Mutating a minibinder against a lytic transglycosylase domain

The target is a lytic transglycosylase domain-containing protein from Rhodospirillales, possibly just one domain of it: MAVAAAILGAGALAGCGGSSPPINSGYQVSAEDIDDYIAEASDRFNLPEPWIREIMRVESGGQQYLNGRPITSSAGAMGLMQVMPATYEELRRRHDLGSDPYDPRNNILAGTAYLREMYDLFGSPGFLAAYNAGPGRYAQFVAEGRPLPMETQRYVDLIYPRIAGHVPDGEVYARTEVPSATHRPIRLTRAD

The starting minibinder is: MSLEEEIFELLSSSSSYDEIYELLKDKFFDDDDDDDVDEADLDDFKRRFAIAYIRALKKKKKQ

Predicted starting complex, target first:
């Protein structure tokens, strides 16, 4: 029931289904508009554009609509960045976003705000696992070693090699980090 | 007292993530014991708890 269900359709859904707007909802925006929203979110939340772009690619394939409906996972994750309803509501209040979570600008800003929060809490590469599995499941992994879902590990493996050379402005971390076949999230300990 | 502060106090007692979660969930929803707990409210609490737990854990580790 995980976010990977959205991934399974990304490549296969490159077919004809997204050529026209649905009857009852928003507009399909251009790739240029999407690029502008990514740049805005990158600037506003101080995250590299490649991070936002790679999340979007894996979450929705960059598609607003699936089978004529706004793209929504079986778990209820919404839009281009696949933001859960409760998460969107909290972030829209905090960041003064619009009421429509499927609006591409609102969704990209909310997803990027969420990604920023996960990065602040968990660092790299763990923030990717937290984005996909949710902060609760990732917290249990960090605190107690509860195994992450296989899908979450695959999610990290799909994204991390493509973003590892980027850091937020003003941060100096392992900038020469080589992509690893073993993506092990940082385990917090009570010692130290 | 904030959720983070409550978790911080409970971490010194060797309680697990799940034990602290259930204790504070019961405390947070105690006034709604006969009412339907909305799935959205529970999901929001789960997210807030997870974030607060990690912050408390990091703070405890610094001691």
């Amino acid at each position: 029931m995980a976010v990977a269900a959205a991934i399974l359709g990304a490549g296969a859904l490159a077919g004809c289904g997204g050529s026209s707007p649905p009857i009852n909802s928003g507009y399909q925006v251009s790739a240029e508009d999407i690029d502008d929203y990514i740049a805005e979110a990158s600037d506003r939340f101080n995250l590299p554009e490649p991070w936002i772009r790679e999340i979007m690619r894996v979450e929705s394939g960059g598609q607003q609509y699936l089978n004529g409906r706004p793209i929504t996972s079986s778990a209820g994750a919404m839009g281009l960045m696949q933001v859960m309803p409760a998460t969107y509501e909290e972030l829209r209040r905090r960041h003064d976003l619009g009421s429509d979570p499927y609006d591409p600008r609102n969704n990209i800003l909310a997803g990027t705000a969420y990604l920023r929060e996960m990065y602040d809490l968990f660092g790299s590469p763990g923030f990717l696992a937290a984005y996909n599995a949710g902060p609760g499941r990732y917290a249990q992994f960090v605190a107690e070693g509860r195994p992450l879902p296989m899908e979450t590990q695959r999610y990290v493996d799909l994204i991390y090699p493509r973003i590892a050379g980027h850091v937020p402005d003003g941060e100096v971390y392992a900038r020469t980090e080589v992509p690893s076949a073993t993506h092990r999230p940082i385990r917090l300990t009570r010692a130290d | 007292m904030s959720l983070e502060e409550e978790i911080f106090e409970l971490l010194s007692s060797s309680s697990s993530y799940d034990e602290i979660y259930e204790l504070l969930k019961d405390k947070f929803f105690d006034d709604d014991d006969d009412d339907d707990v909305d799935e959205a409210d529970l999901d929001d609490f789960k997210r807030r708890f997870a974030i607060a737990y990690i912050r408390a854990l990091k703070k405890k580790k610094k001691q």

All the structures and binding effects here are computed, and none is measured.

The first mutant changes I to M at position 51 and K to H at position 58, and the pair is likely a setback. Both positions lie on the binder's third helix and meet the same target residue, L121: I51 rests against it, and K58 donates a hydrogen bond to its backbone. The mutant cannot be placed on the target with confidence, so there are no new contacts to read. Methionine is more flexible than isoleucine, and histidine has less reach than lysine, so either could weaken the grip around L121. The starting design remains the template, the best design so far and the one on which the next mutant is built.

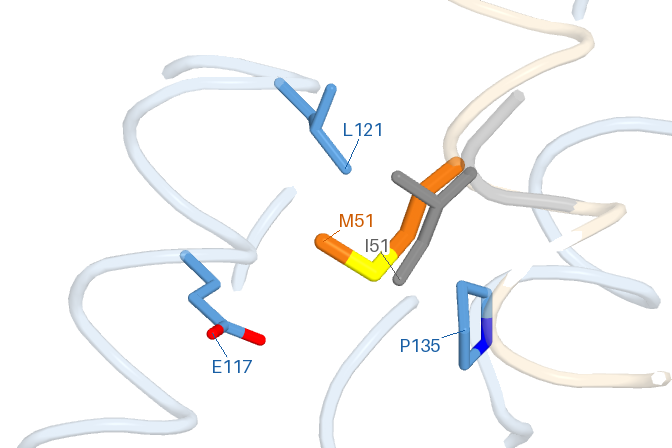
I to M at position 51 near the target's E117, L121 and P135, with the old side chain in gray, the new one in orange and target residues in blue. The close-ups each come from a single predicted structure, whose polar contacts are dashed; the text goes by what most predictions agree on, which may be fewer bonds.

Next come A to F at position 40 and Y to F at position 53, both on the third helix. Judged against the template, this mutant's predicted hold on the target is firmer. A40 only grazes the target's A86, whereas F40 lies across P85, A86 and E89. Proline, alanine and the aliphatic stem of a glutamate make a reasonable bed for a flat, nonpolar ring. At position 53 the side chain meets the target's A143 with or without its hydroxyl. The added packing at 40 is the more visible explanation, though the two mutations are not tested apart. Both go into the template.

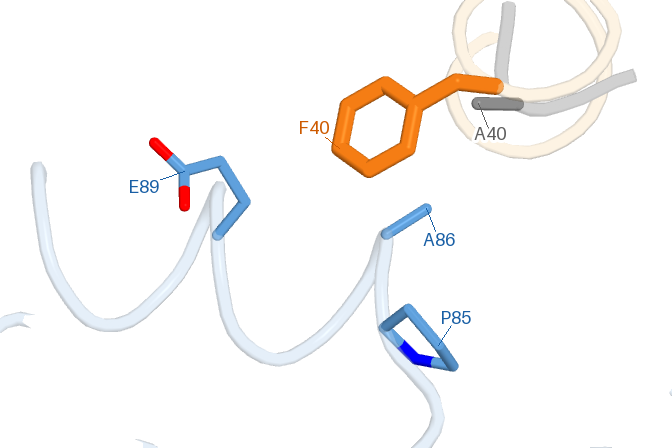
A to F at position 40, with the target's P85, A86 and E89.

Predicted affinity after Y to F at position 21 is essentially unchanged. This position is on the binder's second helix, and neither ring makes a lasting contact with the target, so the hydroxyl presumably has little to contribute to binding. The template keeps Y21.

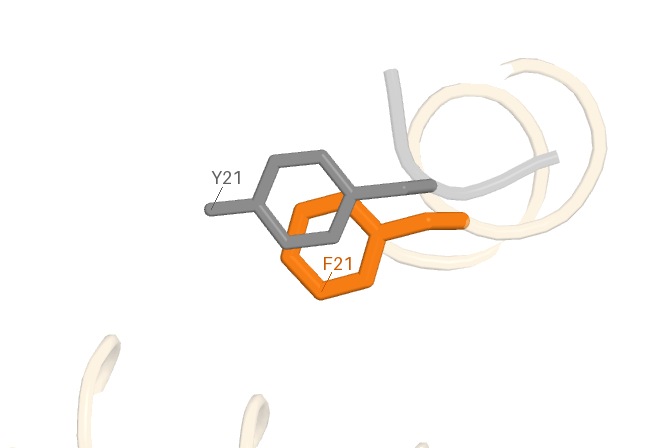
Y to F at position 21, with no target residue close enough to be drawn.

The binder with F to L at position 40, F to N at position 53 and I to K at position 54 is expected to bind far less avidly than the template. No reliable pose emerges for it. In the template, F40 covers the target's P85, A86 and E89, F53 sits on A143, and I54 fits against L121, F122 and A139. Lysine at 54 would bring a charge into that hydrophobic cluster, which looks costly. But asparagine also replaces a ring with a small polar group, and leucine offers less surface than phenylalanine, so the loss may be shared. All three are dropped.

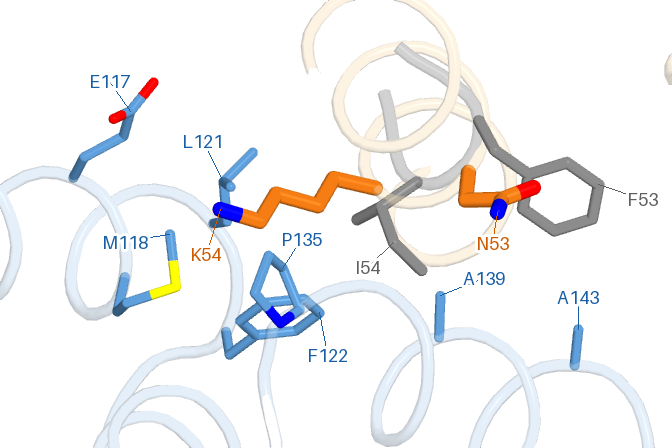
I to K at position 54 and F to N at position 53, with the mutant laid onto the template's pose near the target's L121, F122, A139 and A143.

Combining F to K at position 40, D to S at position 44 and F to H at position 53 is likely a major setback. Again the binder has no dependable placement. D44, on the third helix, only brushes the target's A86 and E90, so it has little direct contact to give up. The other two mutations put more polar side chains where phenylalanines cover the target's P85, A86 and A143. One might imagine K40 pairing with the target's E89, but nothing here supports such a rescue. Lost nonpolar packing is my best guess, and the template stands.

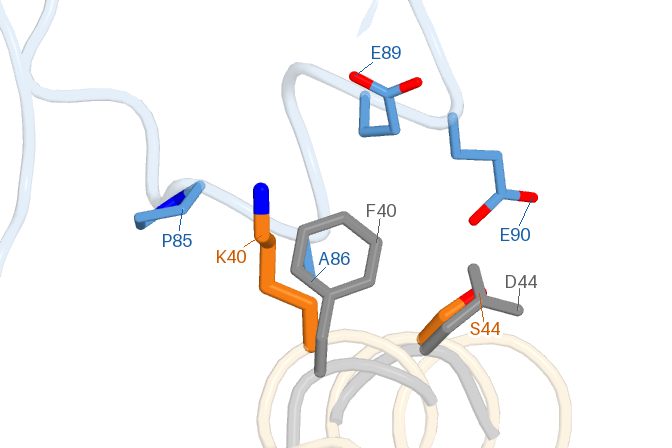
F to K at position 40 and D to S at position 44, with the target's P85, A86, E89 and E90.

With F to M at position 40 alone, the modelled hold on the target is about as firm as the template's. Methionine still lies on the target's P85 and A86, although it gives up the contact with E89. This suggests that the position does not need an aromatic ring, and that a sizeable nonpolar side chain over the proline and alanine is enough. With nothing gained, F40 stays.

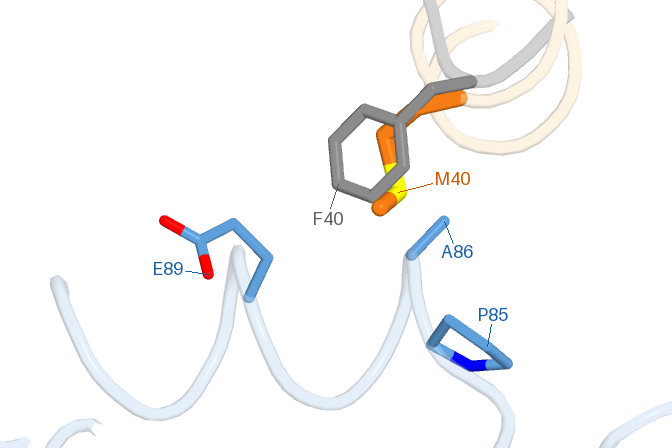
F to M at position 40, with the target's P85, A86 and E89.

Computed affinity after F to Y at position 53, K to G at position 58 and K to R at position 61 is reduced. Y53 meets the target's A143 just as F53 does. Glycine at 58 has no side chain to reach the backbone of the target's L121, so that hydrogen bond goes, and glycine also tends to destabilize a helix. Farther along the same helix, R61 skims the target's V142 and A143, where K61 has no persistent partner. Position 58 is a plausible culprit, but the restored hydroxyl at 53 and the arginine cannot be ruled out. The template is unchanged.

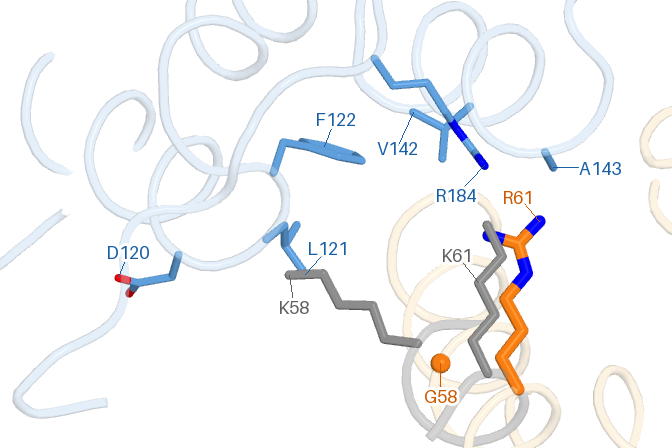
K to R at position 61 and K to G at position 58, with target residues including L121, F122, V142 and A143.

A binder carrying Y to Q at position 17, F to K at position 53 and R to H at position 55 should, by prediction, bind much less avidly than the template. Its position on the target is uncertain. Y17 is an anchor on the second helix, lying against the target's A139 and Q140 and making a backbone hydrogen bond with E144, and glutamine lacks its broad ring. R55 has only a glancing contact with the target's E117 and L121. Asparagine, histidine and now lysine at 53 have each accompanied the loss of a convincing pose, which hints that the target's A143 wants a nonpolar partner, although other mutations are present every time. None of this is kept.

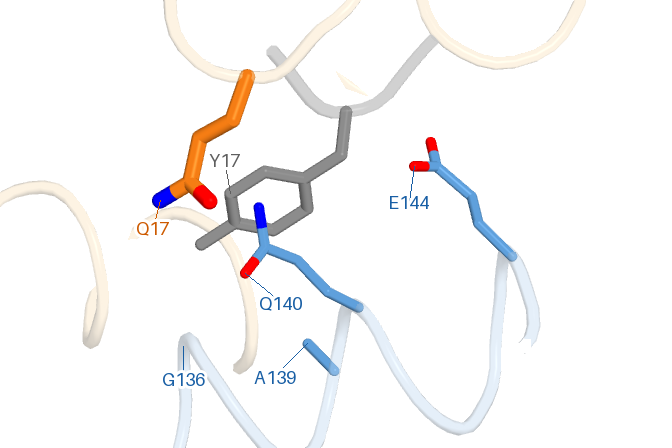
Y to Q at position 17, with the mutant laid onto the template's pose near the target's G136, A139, Q140 and E144.

R to K at position 47, on its own, is likely a severe setback. In the template, R47 reaches from the third helix to lie on the target's T87 and form a salt bridge with E90, despite the like charge of the target's R94 nearby. Lysine keeps the positive charge, yet the mutant has no trustworthy pose. I infer that charge alone is insufficient: arginine is longer, and its flat guanidinium group can both pack against a surface and donate several hydrogen bonds. R47 is retained.

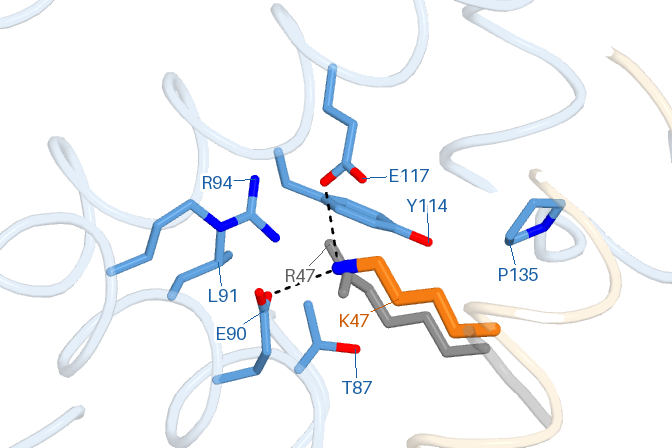
R to K at position 47, with target residues including T87, E90, R94 and E117.

Set against the template, the mutant with L to Y at position 57 has a far firmer predicted hold. The contacts do not explain the size of the effect. Leucine and tyrosine both rest on the target's A143 from the far end of the third helix, and the binder's Y17 actually loses its packing against the target's A139. The broader ring may cover the surface around A143 more fully, but that is conjecture. Since nothing else is mutated, the gain does belong to Y57, which joins the template.

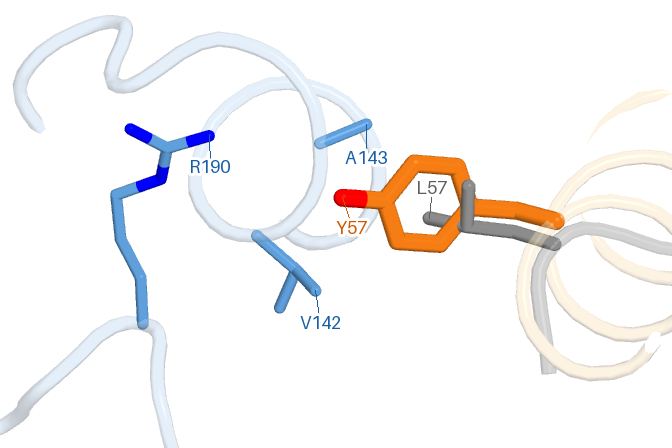
L to Y at position 57, with the target's V142, A143 and R190.

Modelled affinity after D to A at position 43 and I to D at position 51 is sharply reduced. The binder settles into a different pose, in which neither new residue keeps a contact with the target. D43, on the third helix, has only a marginal contact with the target's A86 to lose, while I51 packs against L121. Holding a carboxylate against a leucine means shedding water with no compensating partner, so D51 is the likelier cause, though it is not isolated. Both mutations are discarded.

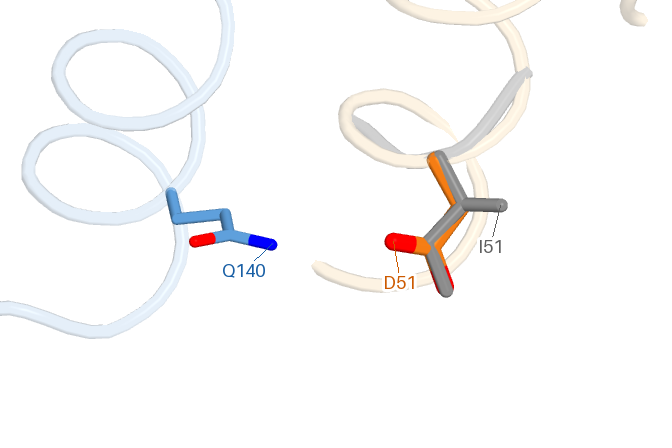
I to D at position 51, with the old binder laid onto the new pose and the target's Q140 drawn.

The binder with D to N at position 43 and K to R at position 58 is predicted to bind far less avidly than the template. Locally, little changes: N43 grazes the target's A86 as D43 does, and R58 preserves the hydrogen bond to the backbone of L121. The visible loss is elsewhere, as the binder's I54 comes off L121. A bulkier arginine one helical turn away could disturb that packing. Alternatively, D43 may matter in a way its contacts do not show, since both mutants that replace it fare much worse. The cause stays open, and the template keeps D43 and K58.

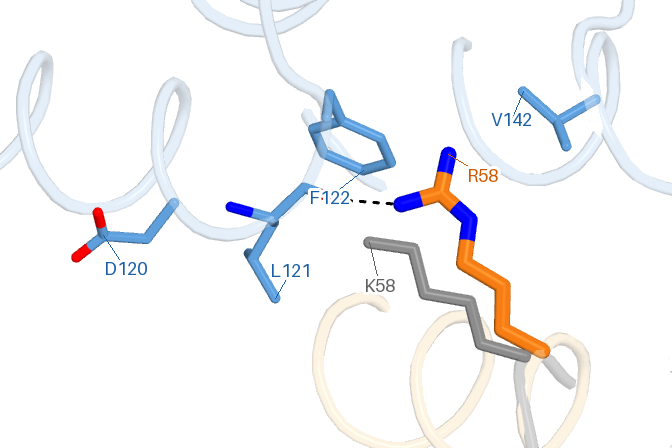
K to R at position 58, with the target's D120, L121, F122 and V142.

Taken together, D to T at position 38, A to G at position 50 and I to F at position 54 are likely an improvement. Position 38 is in a binder loop and stays clear of the target either way. F54 meets the same target residues as I54, namely L121, F122, A139 and V142, but brings a larger, aromatic surface to them. A50 packs against the target's P135, while G50 only skims P135, G136 and A139. Elsewhere, the binder's D44 gains packing on the target's A86 and I51 on P135, while R47 loses a salt bridge with E117, an intermittent partner, and K58 loses its hydrogen bond to L121.

One reading is that glycine lets the helix settle differently while phenylalanine fills the hydrophobic cluster better, though no single mutation can be credited. The K58 hydrogen bond appears dispensable, at least in this setting. All three mutations enter the template.

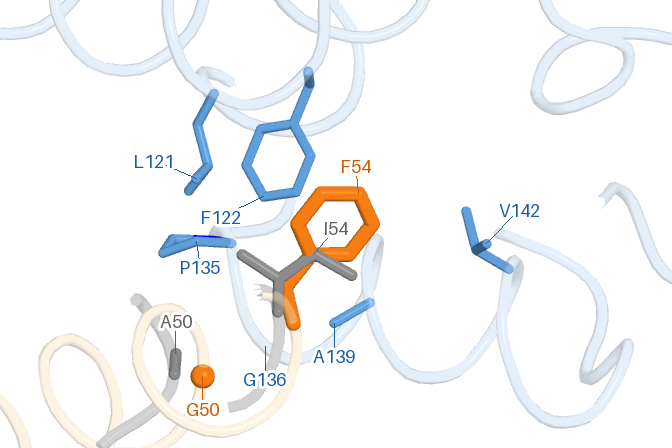
I to F at position 54 and A to G at position 50, with the target's L121, F122, P135, G136, A139 and V142.

Compared with this template, I to L at position 51 gives a looser computed hold on the target. Isoleucine now spans the target's L121 and P135, whereas leucine keeps only P135. The two side chains are isomers, so the difference is probably one of shape, with branching at the beta carbon placing a methyl group where it helps the fit. That agrees with the poorer showing of the earlier mutants carrying methionine or aspartate here. I51 stays.

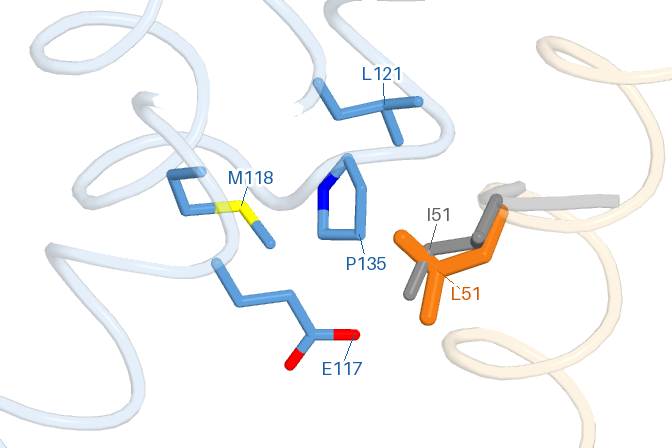
I to L at position 51, with the target's E117, M118, L121 and P135.

Predicted affinity after K to L at position 61 is about the same. K61, near the binder's C-terminus, makes only a slight contact with the target's D192, and leucine trades this for packing on L188. Both partners lie in the target's C-terminal stretch, at the edge of the interface, where the new contact may simply offset the old one. The template keeps K61.

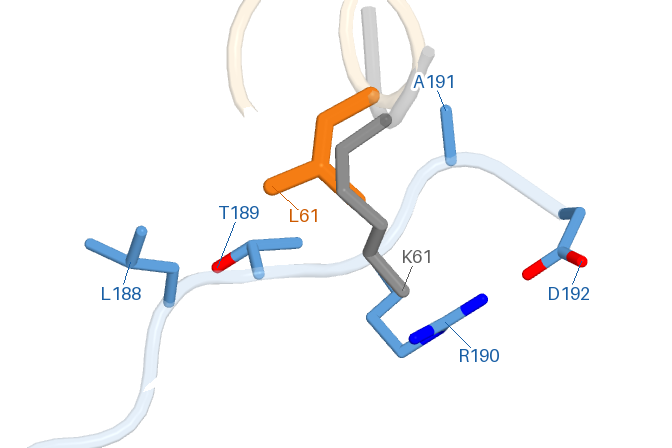
K to L at position 61, with the target's residues L188 through D192.

The best design overall therefore carries D to T at position 38, A to F at position 40, A to G at position 50, Y to F at position 53, I to F at position 54 and L to Y at position 57. It is predicted to bind far better than the starting design, with a confidently modelled interface.

Its sequence is: MSLEEEIFELLSSSSSYDEIYELLKDKFFDDDDDDDVTEFDLDDFKRRFGIAFFRAYKKKKKQ

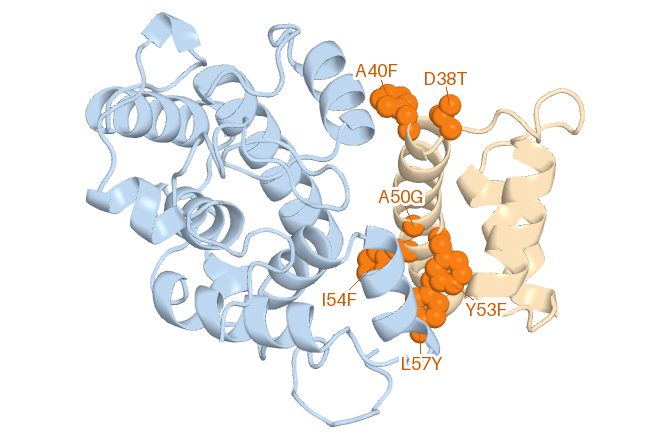
The whole final complex, with the target in pale blue, the binder in pale orange and the side chains that differ from the start as orange spheres.

For this target, the predictions favor a binder that lays well-fitted nonpolar side chains along its third helix. At the center, they favor isoleucine at 51 between the target's L121 and P135, and phenylalanine at 54 against L121, F122, A139 and V142, the latter tested only together with G50 and T38. Over the target's A143 they favor rings, with phenylalanine at 53 and, most clearly, tyrosine at 57. Toward the other end of the helix, phenylalanine or methionine at 40 suits the target's P85 and A86. The key polar residue is arginine at 47, lying on the target's T87 and paired with E90. The second helix adds Y17 against the target's G136, Q140 and E144, and D18 hydrogen bonded to Q140, though neither is tested alone.

The predictions tolerate phenylalanine at 21 and leucine at 61, but argue against even the conservative swaps to lysine at 47 and leucine at 51. They also discourage polar or charged side chains at 40, 51, 53 and 54, and replacing Y17, D43 or K58, with the caution that this evidence comes from mutants bearing several mutations at once.